# Fitting a nanobody to an NTF2 domain surface

How can a binder cover nonpolar side chains without paying to bury the charges beside them? That was the problem posed by this site on an NTF2 domain-containing protein from Mycosphaerellaceae, where aromatic, aliphatic and proline residues lay among acidic and basic ones.

Target sequence: MAAEKIVELTDAELTKVATETAESFVDSFYTALHISRATVGTYYQAAVANEADAKRNLPFVCWNGEAYFSGTEFQKEFDKMPYFFLEVQSLNAHILNPCVSREGKKSHKEAERNVTISLQVSGYVRLFERKDGPMRGFADHIILTANKDTSKAGEGRQWVIQTQNFRFVV

Starting nanobody (VHH): QVKLEESGGGLVQAGGSLRLSCAASGRINSDYVMGWFRQTPGKERELVAAIELSDGSTHYADSVKGRFTISRDNAKSTVYLQMNSLKPEDTAVYYCAAASFYPLLTYWGPGTQVTVSS

This is the structural model for those sequences.
Amino acid sequence: MAAEKIVELTDAELTKVATETAESFVDSFYTALHISRATVGTYYQAAVANEADAKRNLPFVCWNGEAYFSGTEFQKEFDKMPYFFLEVQSLNAHILNPCVSREGKKSHKEAERNVTISLQVSGYVRLFERKDGPMRGFADHIILTANKDTSKAGEGRQWVIQTQNFRFVV
Amino acid sequence: QVKLEESGGGLVQAGGSLRLSCAASGRINSDYVMGWFRQTPGKERELVAAIELSDGSTHYADSVKGRFTISRDNAKSTVYLQMNSLKPEDTAVYYCAAASFYPLLTYWGPGTQVTVSS
């Protein structure tokens, strides 16, 4: 059998993956924060205990300086947070790691999922009332990874949060 | 810690009035919004009215505008909901709530039943 070349995505293909994934994810995630609050923890990757370096547990979730290491842990704290409405004003996305694993031969579709994506999101949040409630700016930096846990959240969720740093902007 | 305690609920005939009170204890300051939510069985809580403690700005659900008035007493850390011209569809459990951006928490009262008979 002839040796086959590892598929590498072009810069244009990587940009398309990042843009389309980011737009879909942001629409879903920020909507869930105010209308499907019980599902928010499912947007995070399955917890991975660090076997080689204890400081690198994933997922890593930071909300206003408080850290969490699973979607379940974050969900407990999120349930205490106010009813609020987020309006996304800005989204920038780029491929962070264009090749997460070099093992094995990958189809073009598998190569599109073999990346991590950096999202920079900003906008406004209002307490209690969509139009007139107290308001703060927010900034959210998210790293997305492909969902590798097929037993989690069914077959529909393709991308999950690996890291997040959410904060209010003063 | 903030604790909220509602009072003033009960049974009233349509067209009647009730006044709900919500006393807050603990660390409440001018950065809070306080308000009233209501819930009927099988439905999610919905905002009824809110007041910003910083400047007294008020906000109302469309279904209660002109009939309900939210207010506060600066000295007592208490928020009131005056409910006039009550209708059977106003029947619900009414919850007092207080929230701020720091800490990012909602405090809820235990709820008080309001029942409007036709």
């Amino acid at each position: 059998m002839a040796a086959e070349k590892i598929v590498e995505l072009t810069d244009a293909e990587l940009t398309k993956v990042a843009t389309e994934t980011a737009e879909s994810f942001v629409d879903s995630f920020y909507t869930a924060l105010h209308i499907s609050r019980a599902t928010v923890g499912t947007y995070y990757q399955a917890a991975v205990a660090n076997e080689a370096d204890a400081k690198r547990n994933l997922p890593f979730v930071c909300w206003n300086g408080e850290a969490y290491f699973s979607g379940t842990e974050f969900q407990k704290e999120f349930d205490k947070m106010p009813y609020f409405f987020l309006e996304v004003q800005s989204l920038n996305a780029h491929i962070l790691n264009p090749c997460v694993s070099r093992e094995g031969k990958k189809s073009h579709k598998e190569a599109e999922r073999n990346v991590t994506i950096s999202l920079q999101v900003s906008g406004y949040v209002r307490l209690f009332e969509r139009k007139d409630g107290p308001m703060r700016g927010f900034a959210d930096h998210i790293i997305l990874t492909a969902n590798k846990d097929t037993s989690k959240a069914g077959e529909g969720r393709q991308w999950v949060i690996q890291t997040q740093n959410f904060r209010f902007v003063v | 810690q903030v604790k909220l305690e509602e009072s003033g609920g009960g049974l009233v005939q349509a067209g009647g009035s009730l006044r709900l009170s919500c006393a807050a204890s603990g660390r409440i300051n001018s950065d809070y919004v306080m308000g009233w939510f209501r819930q009927t069985p099988g439905k999610e809580r919905e905002l009824v009215a809110a007041i910003e403690l910083s400047d007294g700005s008020t906000h109302y659900a469309d279904s209660v505008k002109g009939r309900f008035t939210i207010s506060r007493d600066n000295a007592k850390s208490t928020v009131y909901l005056q409910m006039n011209s009550l209708k059977p569809e106003d029947t619900a459990v009414y919850y007092c709530a207080a929230a701020s951006f720091y800490p990012l928490l909602t405090y809820w009262g235990p709820g008080t039943q309001v029942t409007v008979s036709s």

Every structure and outcome here was a computed prediction, with no affinity measurement behind it. Each design was made from the best one so far, the incumbent, and compared with it. Numbering ran sequentially along each chain rather than by an antibody scheme.

## 1. L104V

In the binder's CDR3, Leu104 rested against target Met81, Pro82 and Phe168. The valine design ranked worse, leaving the starting nanobody as incumbent. No reliable pose emerged, but a shorter side chain plausibly fell short of that nonpolar patch.

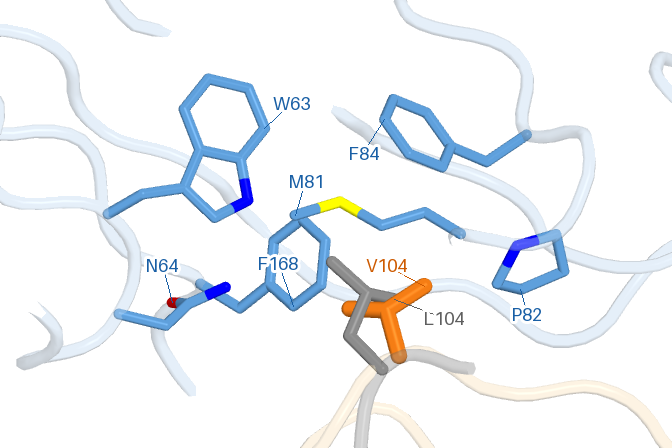
L104V, with the old side chain in gray, the new one in orange, and target residues including Met81, Pro82 and Phe168 in blue. Each close-up shows one of several predicted models, with close polar atoms joined by dashes; the description keeps to bonds found in a majority of the models.

## 2. V33I

Val33, in the binder's CDR1, lay against target Leu127, Phe128 and Pro134. With isoleucine, the design scored far above the start and became the incumbent. The partners stayed the same, so the extra carbon probably filled the existing space more snugly, burying more nonpolar surface.

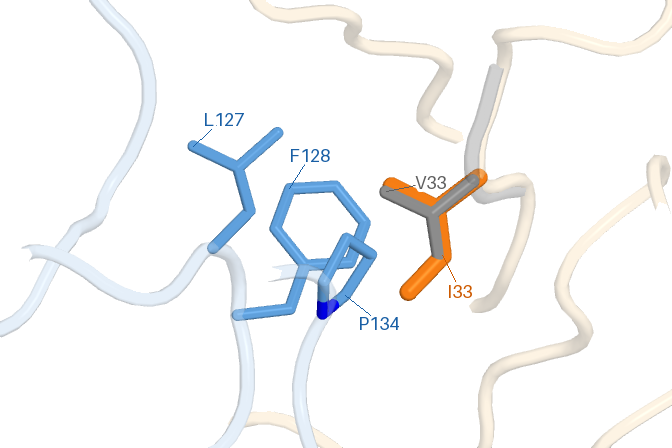
V33I beside target Leu127, Phe128 and Pro134.

## 3. I33A

The binder's new Ile33, touching target Leu127, Phe128 and Pro134, was changed to alanine. This was expected to reduce affinity sharply, and isoleucine stayed. The complex could not be modelled confidently, though the order of alanine, valine and isoleucine suggested that nonpolar volume mattered here.

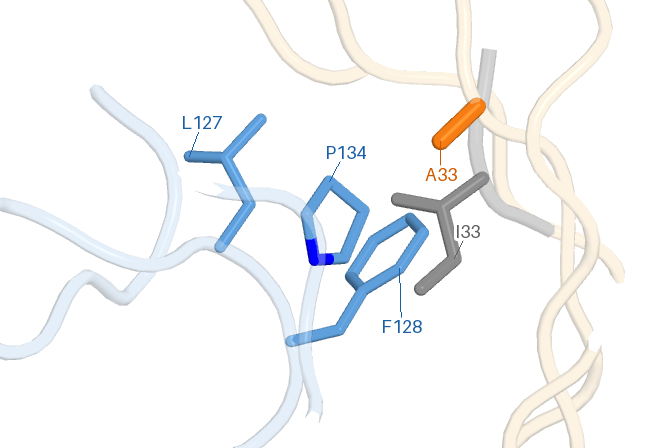
I33A with target Leu127, Phe128 and Pro134.

## 4. L105Q

The binder's CDR3 Leu105 only grazed target Lys80, Met81 and Pro82. Glutamine there ranked far worse. It kept a faint contact with Pro82, while binder Ala50 replaced Ala97 against target Phe128 and binder Thr106 met target Pro82. These modest changes did not explain so large a drop.

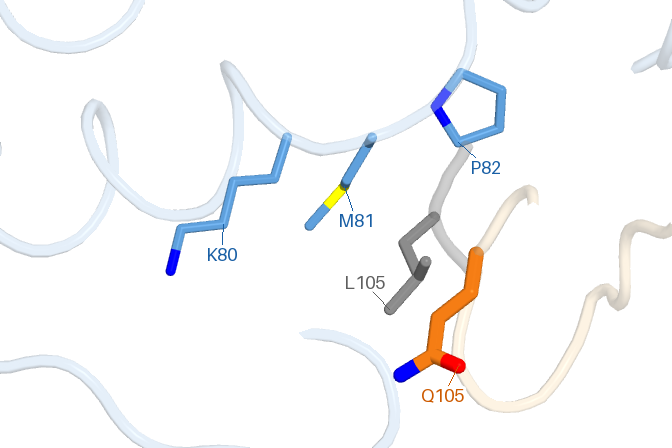
L105Q near target Lys80, Met81 and Pro82.

## 5. S100D

Aspartate replaced the binder's Ser100, a CDR3 residue in light contact with target Pro82 and Leu127. The mutation was predicted to be very harmful and gave no trustworthy pose. One possible reason was the cost of stripping water from a carboxylate near nonpolar residues.

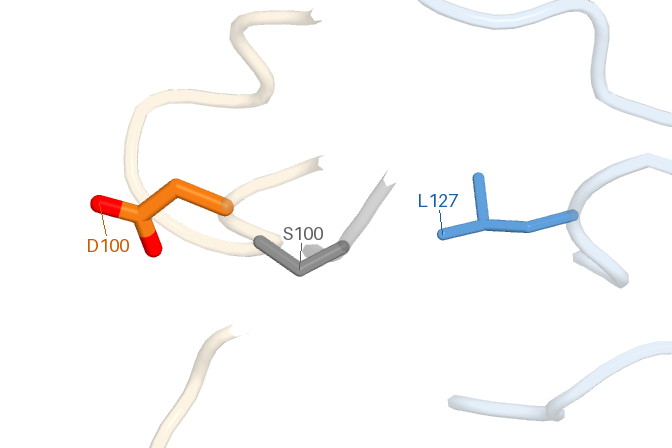
S100D next to target Leu127.

## 6. G35R

Gly35 of the binder's CDR1, which just brushed target Phe128, became arginine. The design scored far below the incumbent. Its placement was uncertain, but a long, charged side chain may have found no room where glycine had sat.

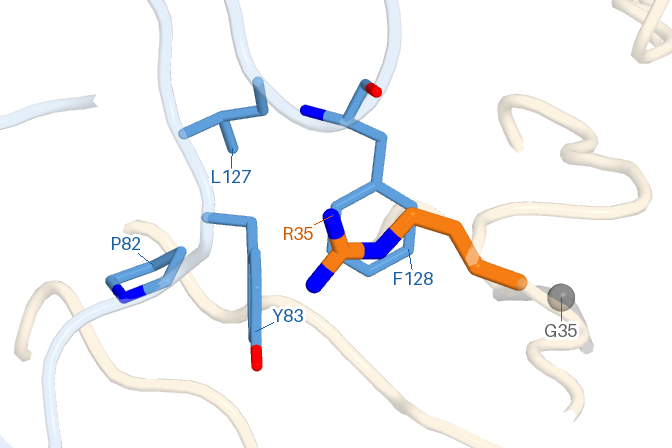
G35R laid onto the earlier design's pose, with target Pro82, Tyr83, Leu127 and Phe128.

## 7. L104I

Binder Leu104, still against target Met81, Pro82 and Phe168, was swapped for its isomer isoleucine. The result ranked far worse, with no dependable pose. Both isoleucine and valine branch at the beta carbon, so bulk close to the backbone may have suited this loop position poorly.

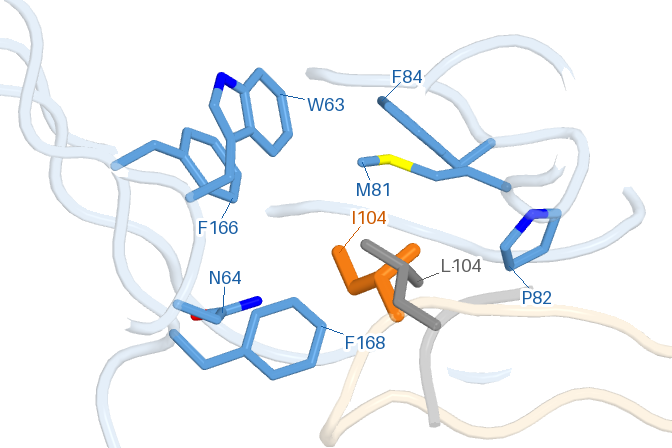
L104I among target residues including Met81, Pro82, Phe84 and Phe168.

## 8. L105D

Aspartate took the place of binder Leu105, at the fringe of target Lys80, Met81 and Pro82. A large reduction in affinity was expected. Asp105 skimmed only Pro82. Binder Glu52 left target Pro134 for a salt bridge with Arg136, binder His59 moved from target Glu129 and Asp132 to Pro134, and binder Tyr102 reached target Asn64. Leucine may have helped position the loop, although its own contacts offered little explanation.

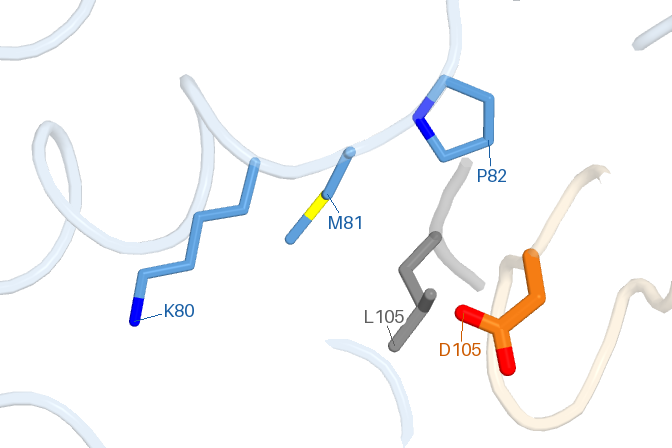
L105D alongside target Lys80, Met81 and Pro82.

## 9. F101V

The binder's CDR3 Phe101 nestled among target Val125, Leu127, Pro134, Met135, Arg136 and Phe168. Valine was predicted to be strongly harmful. It retained only Phe168, and the pose shifted, taking binder Leu47 off target Phe128. Salt bridges formed from binder Glu52 to target Arg136 and from binder Asp62 to target Lys131, but apparently could not make up for a well-buried ring.

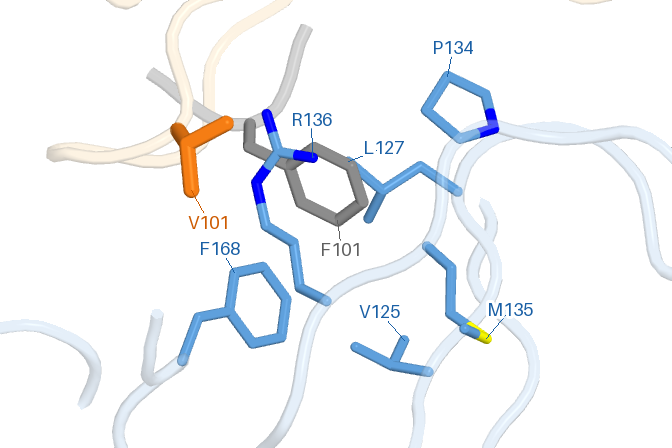
F101V with target Val125, Leu127, Pro134, Met135, Arg136 and Phe168.

## 10. S100A

Binder Ser100, lightly touching target Pro82 and Leu127, became alanine. This design scored below the incumbent, and Ala100 kept only a glancing contact with Leu127. Since no charge was added, the result hinted that the serine hydroxyl itself was useful, perhaps in shaping CDR3.

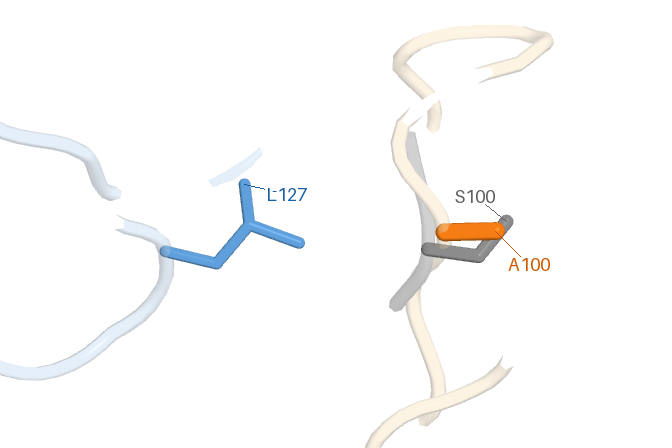
S100A beside target Leu127.

## 11. H59Y

In the binder's CDR2, His59 leaned on target Glu129 and Asp132. The tyrosine design ranked far worse. Its ring lay along target Asp132, Gly133 and Pro134, having left Glu129. The smaller histidine, which can carry a positive charge, may have been a better match for this acidic loop.

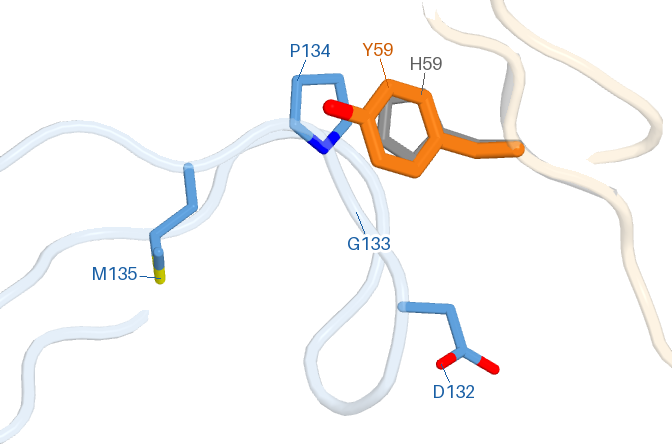
H59Y with the old binder laid onto the new pose, near target Asp132, Gly133, Pro134 and Met135.

## 12. L104F

Phenylalanine replaced binder Leu104 opposite target Met81, Pro82 and Phe168. The mutation was expected to enhance affinity and joined V33I in the incumbent. Phe104 kept those partners and added target Phe84 and Leu127. Like leucine, and unlike valine or isoleucine, it branched farther from the backbone, and its ring probably covered more of the patch.

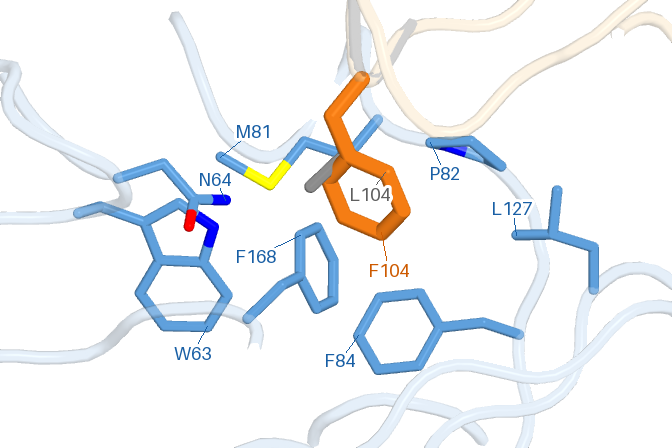
L104F among target residues including Met81, Pro82, Phe84, Leu127 and Phe168.

## 13. T106Q

The binder's CDR3 Thr106 shared a backbone-to-backbone hydrogen bond with target Lys80. Glutamine ranked better and was carried forward with V33I and L104F. Gln106 preserved that bond, lay against target Pro82 and Phe128, and hydrogen-bonded to the backbone of target Tyr83. Binder Ala50 also met target Phe128. The longer side chain seemed to supply both packing and a well-placed amide.

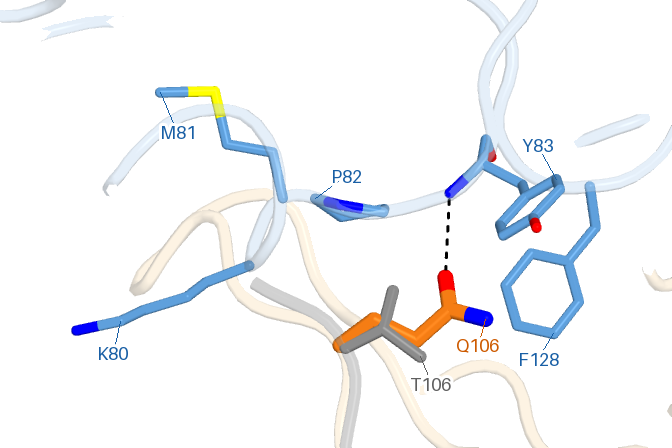
T106Q with target Lys80, Met81, Pro82, Tyr83 and Phe128.

## 14. L105W

Binder Leu105, which in this incumbent rested on target Lys80, was mutated to tryptophan. The change was predicted to be very harmful, and the binding pose was left unresolved. With glutamine and aspartate also disfavored, the position appeared to need leucine's size as well as its nonpolar character.

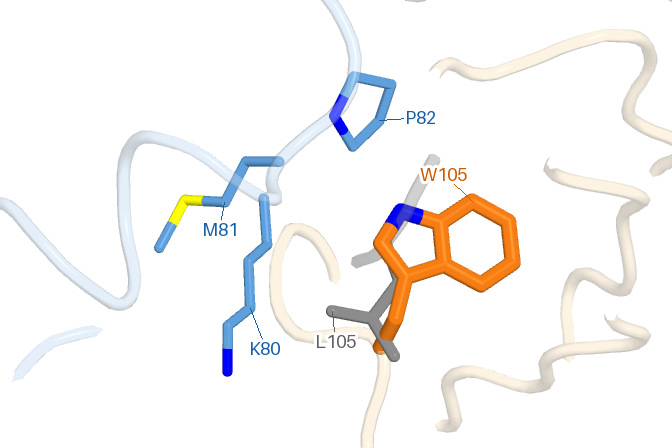
L105W near target Lys80, Met81 and Pro82.

## 15. S100E

Glutamate was placed at binder Ser100, on the margin of target Pro82 and Leu127. The design scored far below the incumbent. Glu100 made the same faint contacts, which left the drop unexplained. Both acids fared worse than alanine had, consistent with a penalty for charge or bulk on top of losing serine.

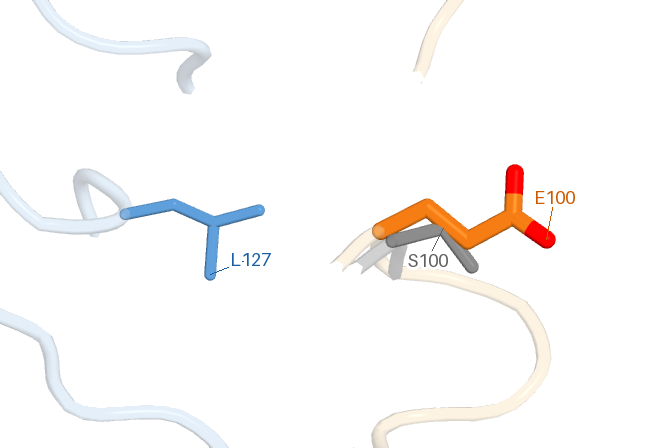
S100E next to target Leu127.

## 16. Q106Y

Binder Gln106 had bonded to the backbones of target Lys80 and Tyr83 while touching Pro82 and Phe128. Tyrosine in its place ranked worse. It hydrogen-bonded to target Glu77 and lay against Lys80, Met81 and Pro82, but both earlier bonds vanished. Binder Leu105 and Trp108 also lost target Lys80 and Tyr83, respectively. Gains elsewhere, including a bond from binder Arg45 to target Tyr83, apparently did not compensate.

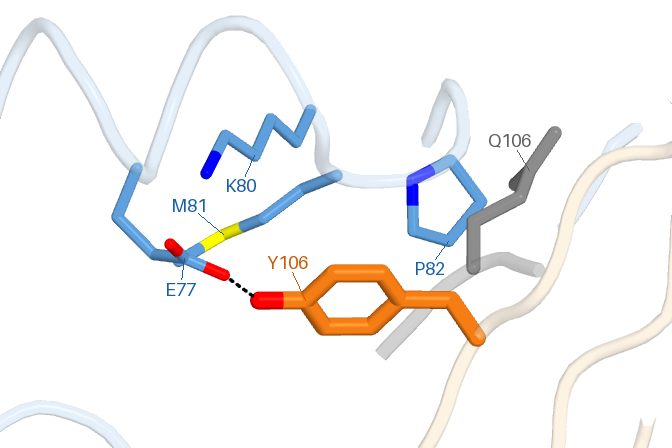
Q106Y with the old binder laid onto the new pose, beside target Glu77, Lys80, Met81 and Pro82.

## 17. A99Y

Ala99, in the binder's CDR3, sat against target Pro82 and Phe128. Mutation to tyrosine was expected to reduce affinity. Tyr99 additionally reached target Leu127, and gains elsewhere included a salt bridge from binder Glu52 to target Arg136. However, binder Ile33 lost target Leu127 and binder Phe101 lost target Pro134, suggesting that the ring displaced well-fitted neighbors.

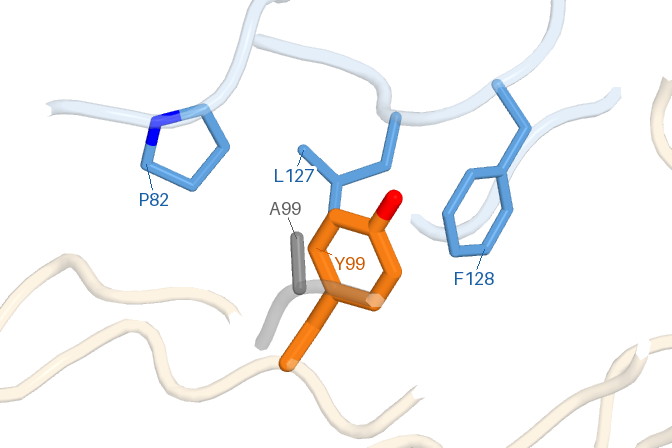
A99Y with target Pro82, Leu127 and Phe128.

## 18. G35D

Binder Gly35, just within reach of target Phe128, became aspartate. The design ranked far worse, and the incumbent stood. Asp35 only brushed target Leu127, while binder Phe37, Ala99 and Gln106 all lost target Phe128. Taken with the arginine result, this suggested that glycine left an uncharged space for the target's ring.

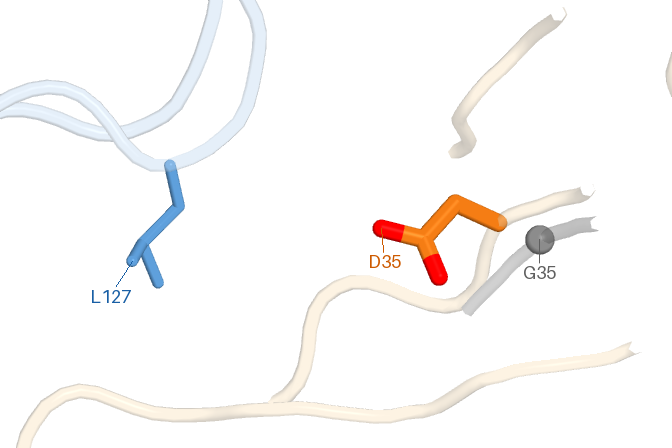
G35D beside target Leu127.

## The best design and what the target favored

The best design combined V33I, L104F and T106Q. It ranked far better than the start, and its interface was predicted with confidence.

Final sequence: QVKLEESGGGLVQAGGSLRLSCAASGRINSDYIMGWFRQTPGKERELVAAIELSDGSTHYADSVKGRFTISRDNAKSTVYLQMNSLKPEDTAVYYCAAASFYPFLQYWGPGTQVTVSS

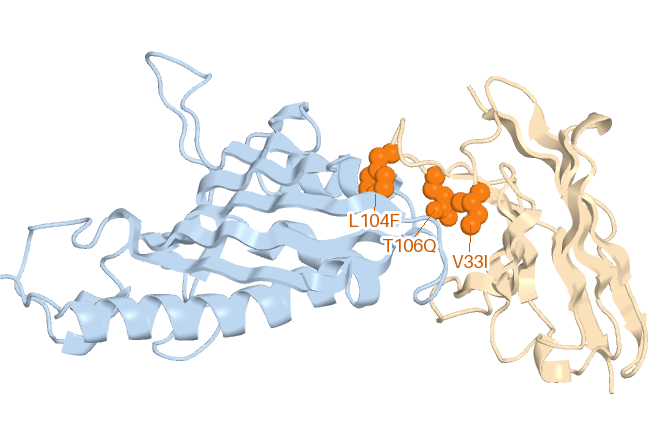
The whole final complex, with the target in pale blue, the binder in pale orange, and the side chains changed by V33I, L104F and T106Q as orange spheres.

The predictions favored closely fitted nonpolar packing. Binder Ile33 covered target Leu127, Phe128 and Pro134, while binder Ala50, Ala99 and the framework residues Phe37 and Leu47 also gathered around Phe128. CDR3 did best with phenylalanine at both 101 and 104, the former reaching target Val125 and the stretch from Pro134 to Arg136, the latter Met81, Pro82 and Phe84, and both meeting Phe168. Among polar binder residues, the models preferred Gln106, with its hydrogen bonds to the target backbone, and His59 beside the acidic loop.

The predictions also favored keeping binder Gly35, Ser100 and Leu105, despite their sparse contacts. On the binder, they argued against charge at 35, acids at 100 and 105, smaller side chains at 33 and 101, beta branching at 104, and large aromatics at 59, 99, 105 and 106. New salt bridges did not rescue any design that gave up existing packing.